# Mutating a nanobody against tRNA pseudouridine synthase A

The target is tRNA pseudouridine synthase A from Bacillota, possibly a single domain of it.

Target sequence: MRNILLTLSYKGTRYHGSQVQKNALSVTQVVQDAIQAVYHQRYDIKGCSRTDAGVHANMYCLNFRTESPMPVRKIPLALNAHLPGDISVYRAQQVPDDFHARYSCSEKEYVYKLLDTRFGSPFYEELSYVRGFGLNADDLHRQAQQLVGTHDFRAFCSQKTDQQNTTRTVSHFSVQRCGDLVTFTVRADGFLYNMVRIMVGTLIGLGTGTVHHRIDTILNSGDRSLAGHTAPARGLYLNRVFYPDIRP

Starting nanobody, numbered sequentially rather than by an antibody scheme: QVQLVESGGGSVQAGGSLRLSCAASGYTSVIRVMGWFRQAPGKEREGVAALKVLNGITYYADSVKGRFTVSLDNAKNTVYLQMNSLKPEDTALYYCAAGRGAFNGDFVPEAFAYWGQGTQVTVSA

In silico complex, binder last:
Amino acid sequence: MRNILLTLSYKGTRYHGSQVQKNALSVTQVVQDAIQAVYHQRYDIKGCSRTDAGVHANMYCLNFRTESPMPVRKIPLALNAHLPGDISVYRAQQVPDDFHARYSCSEKEYVYKLLDTRFGSPFYEELSYVRGFGLNADDLHRQAQQLVGTHDFRAFCSQKTDQQNTTRTVSHFSVQRCGDLVTFTVRADGFLYNMVRIMVGTLIGLGTGTVHHRIDTILNSGDRSLAGHTAPARGLYLNRVFYPDIRP
Amino acid sequence: QVQLVESGGGSVQAGGSLRLSCAASGYTSVIRVMGWFRQAPGKEREGVAALKVLNGITYYADSVKGRFTVSLDNAKNTVYLQMNSLKPEDTALYYCAAGRGAFNGDFVPEAFAYWGQGTQVTVSA
């Protein structure tokens, strides 16, 4: 019995998230079908995260246990032959038997891409938030530092979460501009529902004047209504997942 | 390989105190959370208390808040559970558990890759 970790990327545009759903196409179901096509059986697949409908991934990890002797170097090519062009496995590795892609994960990093232009972008409309807000990235970067650290992030969570503990530790938040591309990068030990998208929407709102409170005030309030809009899923990428003893 | 060894269980009358210890050994650099579960006869295993190794943040089940304290001696890789004001309802087999991933207060047994053999705590009326 070998524990196999797959590392993959996907464009989320046509998927209703990563997690298998009863009435919708999901990334994990498509990967499960490819695994069945290659191995001629189904496995219990453990994914590293739930990504919402339309969210992309540069690095998504999942693991499964198999008796198959297939060399790990052959696994990506075998699976990719059965995957559509918007999902690609780019690494497979054997990991310890006690490894779990979700529960062994110590941190995740998301990137949000905003193309800050008043003119359209036919190449990037599905891959970024295209809208001409006129943001000052350096100013937003300074304000974003208030999100770094350990806080109760209830104000940055969509309502009616079943999670009882809304405290998370954000280790990094940056806002950088290159030309028209504004990139938000955030790394944390975990994220609440829509948390990154609400953080980005809040920073956009601070930059446009539609959010009227400082970030520290919003955090202390616990009140979602003081934060900004939930930025569109098409700008959000699961960029990295971190494990203490494995490099995916 | 990580090994967890519990000690400190025993019998005590209601209102009394016990201190459980759990020493971790082996490949301990991968541990990110350490804590305690318990299982009473006929019940499912439930989370009791846990501590994040890197920042010391602690989590408690509602049933033990204010009575139990979890702590860590980093130098010895040992987690402790101080149990005060014990009740008969606290009678259970107590397991030390450790995980390698992030912990947000959700006591899902699957999130803990490493388990001790358990130590019995019995609280008499």

Every structure here is computed, and every effect on binding is a judgment drawn from a prediction model's rating of the interface, not a measurement.

## Step 1: G101→A

Q: In the nanobody's CDR3 loop, G101 shares a backbone-to-backbone hydrogen bond with target Y103. What happens when alanine adds a methyl group here?

A: The mutant is a far poorer predicted binder, and the starting design remains the current lead. The model can no longer place the nanobody reliably. The loop may need glycine's small size, or a backbone shape that glycine adopts more easily.

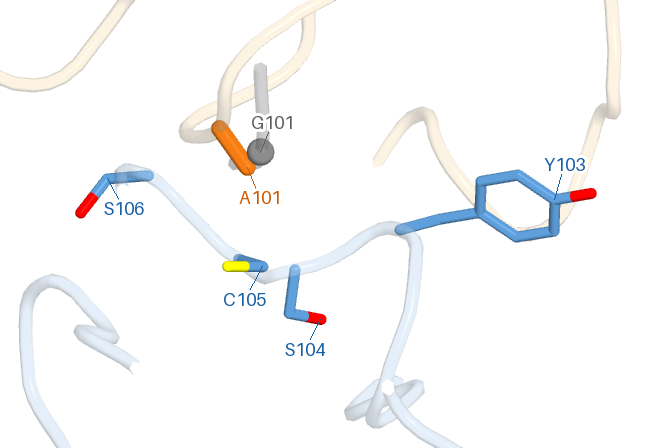
G101→A beside target Y103, S104, C105 and S106, with the old side chain in gray, the new one in orange and target residues in blue. In every panel, a dashed line is a polar contact in that particular model; only those that persist from model to model count as bonds in the text.

## Step 2: R100→E

Q: R100 in CDR3 forms salt bridges with target D98 and D245 and rests against target S104. How does glutamate fare in its place?

A: The predicted loss is large, so R100 stays. No dependable binding arrangement emerges. The likely cause is charge reversal, which removes the salt bridges and sets a negative side chain against the target's aspartates.

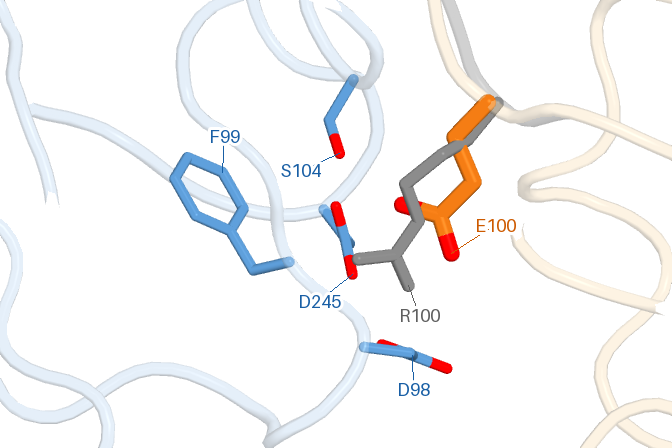
R100→E, laid onto the earlier design's pose, near target D98, F99, S104 and D245.

## Step 3: N104→F and A111→T

Q: In CDR3, N104 has a backbone hydrogen bond with target N165 and lies against target R168, while A111 touches target Y103. What follows from changing them to phenylalanine and threonine, respectively?

A: The pair is predicted to boost binding, and both mutations enter the current lead. F104 keeps the old contacts and also reaches target D189 and G190, whereas T111 only grazes Y103. Nanobody R100 gains a hydrogen bond to the backbone of target D98 but leaves target S104, and nanobody G101 loses its bond to Y103.

The ring plausibly helps by covering more surface, though this step cannot divide the credit between the mutations.

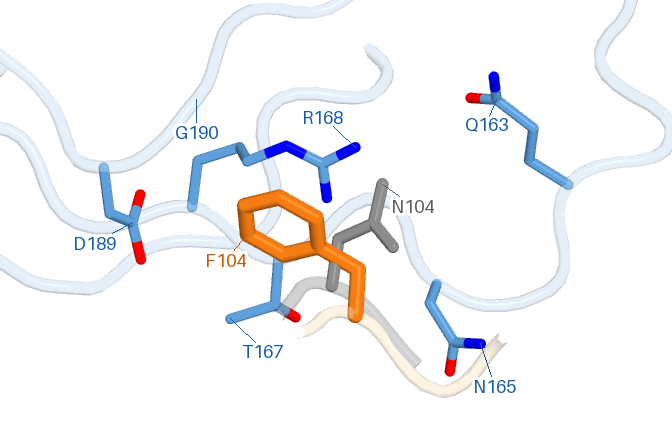
N104→F among target Q163, N165, T167, R168, D189 and G190.

## Step 4: Y59→N

Q: Y59 in the nanobody's CDR2 leans on target N165. What is the effect of trading its ring for asparagine's small amide?

A: By the score, this variant is far inferior to the current lead, and it is dropped. Its position on the target becomes uncertain. The contact with N165 hardly explains so large an effect, so the tyrosine may also support the nanobody's own loops.

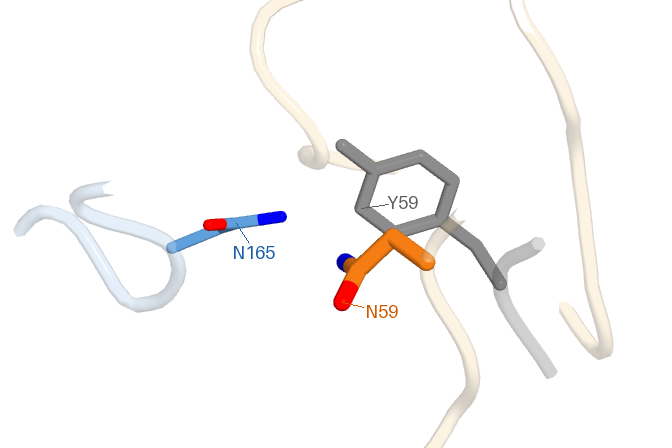
Y59→N next to target N165.

## Step 5: F104→T

Q: Nanobody F104 lies across target R168, D189 and G190 and has a backbone hydrogen bond with target N165. How does threonine compare?

A: It makes a poorer predicted binder, so F104 is kept. T104 retains only the contact with R168. Elsewhere, nanobody I57 meets target T150, and nanobody R100 loses its bond to the backbone of target D98. Because position 104 changes alone here, the result supports the idea that a broad ring suits this patch better than a small polar group.

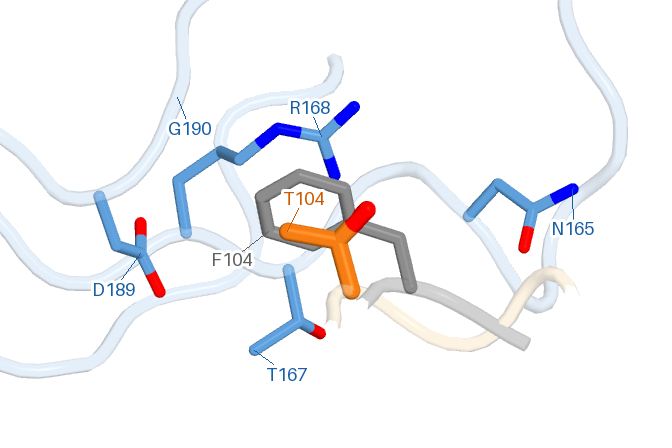
F104→T with target N165, T167, R168, D189 and G190.

## Step 6: P109→L

Q: P109 in CDR3 has no lasting contact with the target. Does a mutation to leucine matter?

A: It brings a predicted gain, and L109 joins the current lead. Leucine makes no lasting contact either, so the contacts do not explain the result. One possibility is that removing proline's backbone restraint lets CDR3 settle more comfortably.

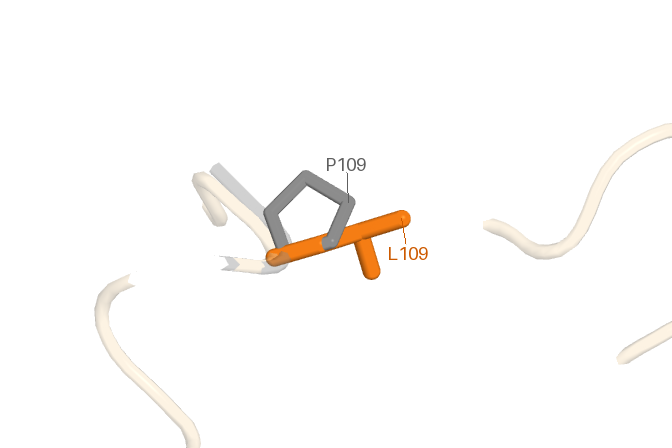
P109→L, with no target residue near enough to be drawn.

## Step 7: R100→L

Q: In the current lead, R100 forms salt bridges with target D98 and D245, hydrogen-bonds to the D98 backbone and target S104, and touches target P244. What does uncharged leucine do here?

A: It is predicted to diminish binding and is not carried forward. L100 holds only the contact with P244, although nanobody F104 picks up a backbone hydrogen bond to target N165. Together with step 2, this suggests that the acidic patch rewards a positive, hydrogen-bonding side chain, and that simply avoiding repulsion is not enough.

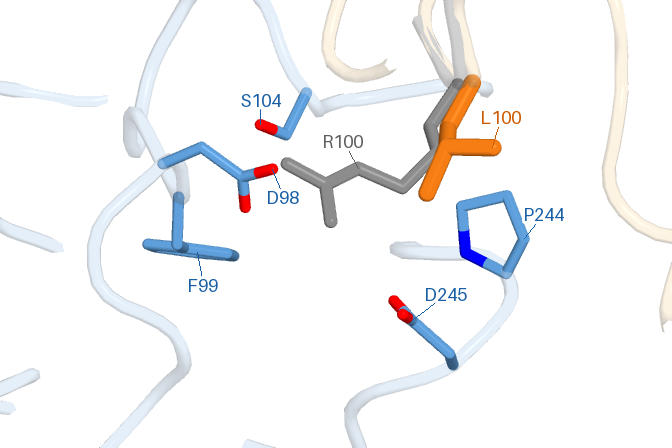
R100→L near target D98, F99, S104, P244 and D245.

## Step 8: A102→V

Q: A102 in CDR3 pairs its backbone with that of target C105 through a hydrogen bond, and it touches target D189. What comes of substituting valine?

A: A large predicted loss follows, and A102 remains. The model finds no trustworthy placement for the mutant. With the backbones so close together, there is probably too little room for a branched side chain.

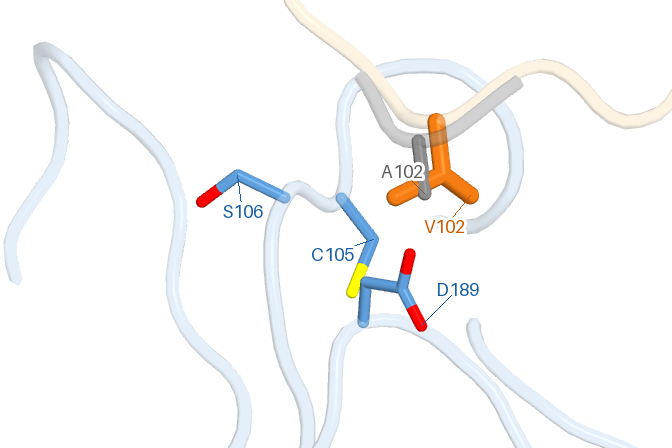
A102→V beside target C105, S106 and D189.

## Step 9: R100→L and A113→L

Q: Nanobody R100 engages target D98, S104, P244 and D245, and A113, also in CDR3, sits against D98. What if both become leucine?

A: The double mutant is inferior by the score, and neither mutation is kept. L100 touches only P244, L113 still meets D98, and nanobody F104 again gains its backbone bond to target N165. Since R100→L is unfavorable alone, the missing arginine is the likely cause, and L113 does not make up for it.

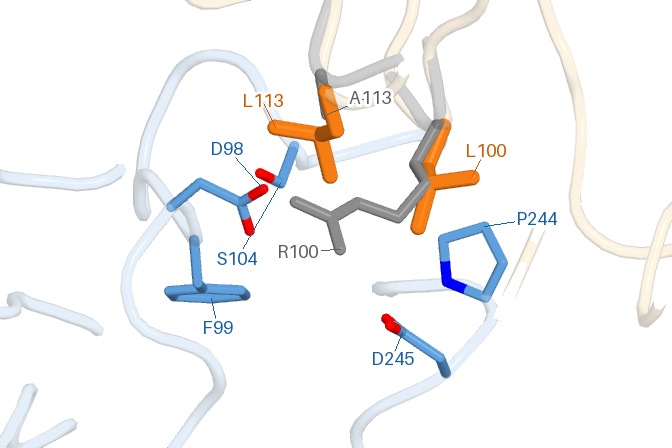
R100→L and A113→L with target D98, F99, S104, P244 and D245.

## Step 10: A113→M

Q: With nanobody R100 in place, what happens when A113, which touches target D98, becomes the longer methionine?

A: Predicted binding is essentially unchanged, and the current lead keeps A113. M113 rests on target Y103 and S104 instead of D98, apparently an even exchange.

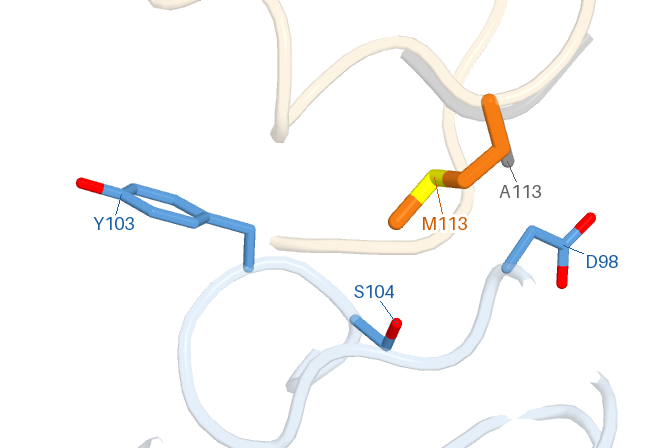
A113→M near target D98, Y103 and S104.

## Step 11: K52→Y

Q: K52 in CDR2 forms a salt bridge with target D189. How does the design respond to a neutral, aromatic tyrosine there?

A: The mutant is a better predicted binder and becomes the current lead. Y52 both hydrogen-bonds to D189 and lies against it, while nearby nanobody L54 gains contact with target T169 and D189. An exposed salt bridge is often worth little because water competes for the charges, so a hydrogen bond with closer packing may outweigh it.

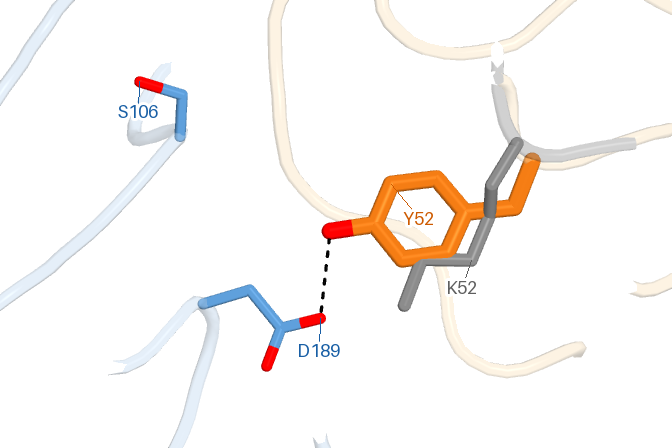
K52→Y beside target S106 and D189.

## Step 12: I31→V

Q: I31 in the nanobody's CDR1 makes no persistent contact with the target. What does shortening it to valine do?

A: The variant is about level with the current lead by the score, so I31 stays. V31 does not engage the target either, and such a conservative change probably leaves the loop much as it is.

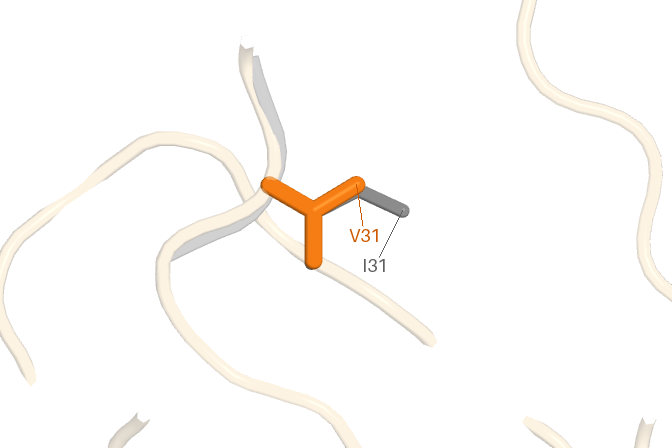
I31→V, with no target residue close enough to show.

## Step 13: Y52→W

Q: Nanobody Y52 presses against target D189 and hydrogen-bonds to it. How does tryptophan, a larger aromatic hydrogen-bond donor, compare?

A: The result is a predicted loss, and Y52 is retained. W52 makes the same kinds of contact with D189, and nanobody A102 even adds one with target S106, so the contacts offer no explanation. The larger ring may fit less well or present its donor at a poorer angle.

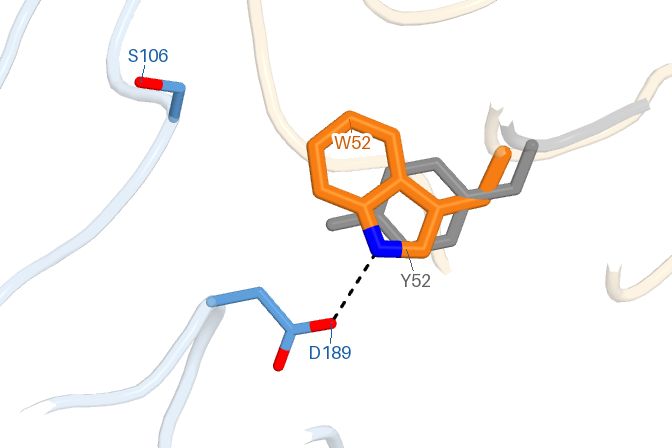
Y52→W next to target S106 and D189.

## Step 14: Y52→N and T111→W

Q: Nanobody Y52 bonds to and rests on target D189, while T111 in CDR3 only brushes target Y103. What is the result of asparagine at 52 together with tryptophan at 111?

A: The combination is predicted to diminish binding, and the current lead stands. W111 settles against Y103 and nanobody A102 reaches target S106, but N52 scarcely meets D189, and nanobody L54 loses contact with target T169 and D189. Looser CDR2 packing is a plausible cause, although neither mutation is tested alone.

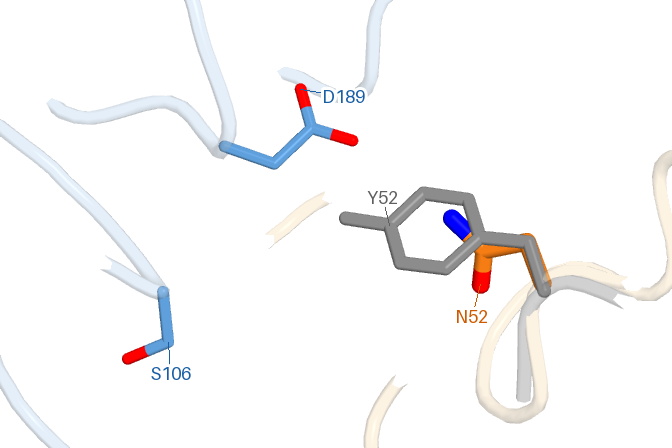
Y52→N near target S106 and D189.

## The final design

The best design overall is the one from step 11. It carries K52→Y, N104→F, P109→L and A111→T, and it is a far better predicted binder than the start, with a confidently modelled interface.

Final sequence: QVQLVESGGGSVQAGGSLRLSCAASGYTSVIRVMGWFRQAPGKEREGVAALYVLNGITYYADSVKGRFTVSLDNAKNTVYLQMNSLKPEDTALYYCAAGRGAFFGDFVLETFAYWGQGTQVTVSA

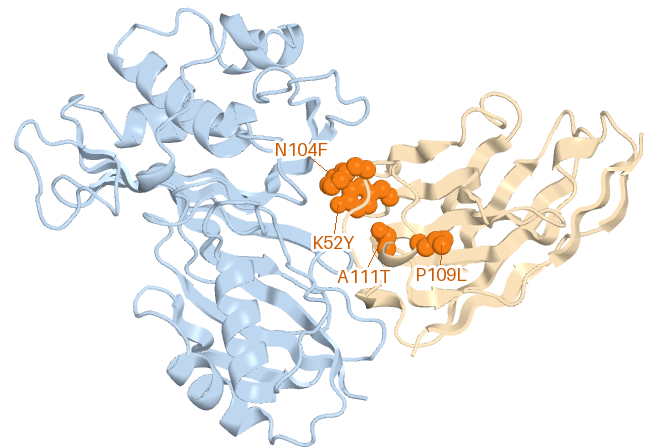
The whole final complex, with the target in pale blue, the nanobody in pale orange and the side chains that differ from the start as orange spheres.

## What this target wants from a binder

The predictions favor arginine at nanobody position 100, facing target D98 and D245, and aromatic rings around target D189. At nanobody position 104 they prefer phenylalanine, spread over target R168, D189 and G190. At position 52 they prefer tyrosine to lysine or tryptophan, with nanobody L54 packed alongside. Nanobody V30 and R32 on target P244, I57 on target T167, and V108 and E110 on target Y103 round out the modelled interface, though no step tests them.

The predictions also favor keeping the nanobody's G101 and A102 small, retaining Y59, and placing leucine rather than proline at 109. Its positions 31 and 113 tolerate valine and methionine, respectively, while the separate value of T111 is unknown. The nanobody changes they disfavor are an acidic or hydrophobic residue at 100, added bulk at 101 or 102, and a small polar side chain in place of the ring at 59 or 104.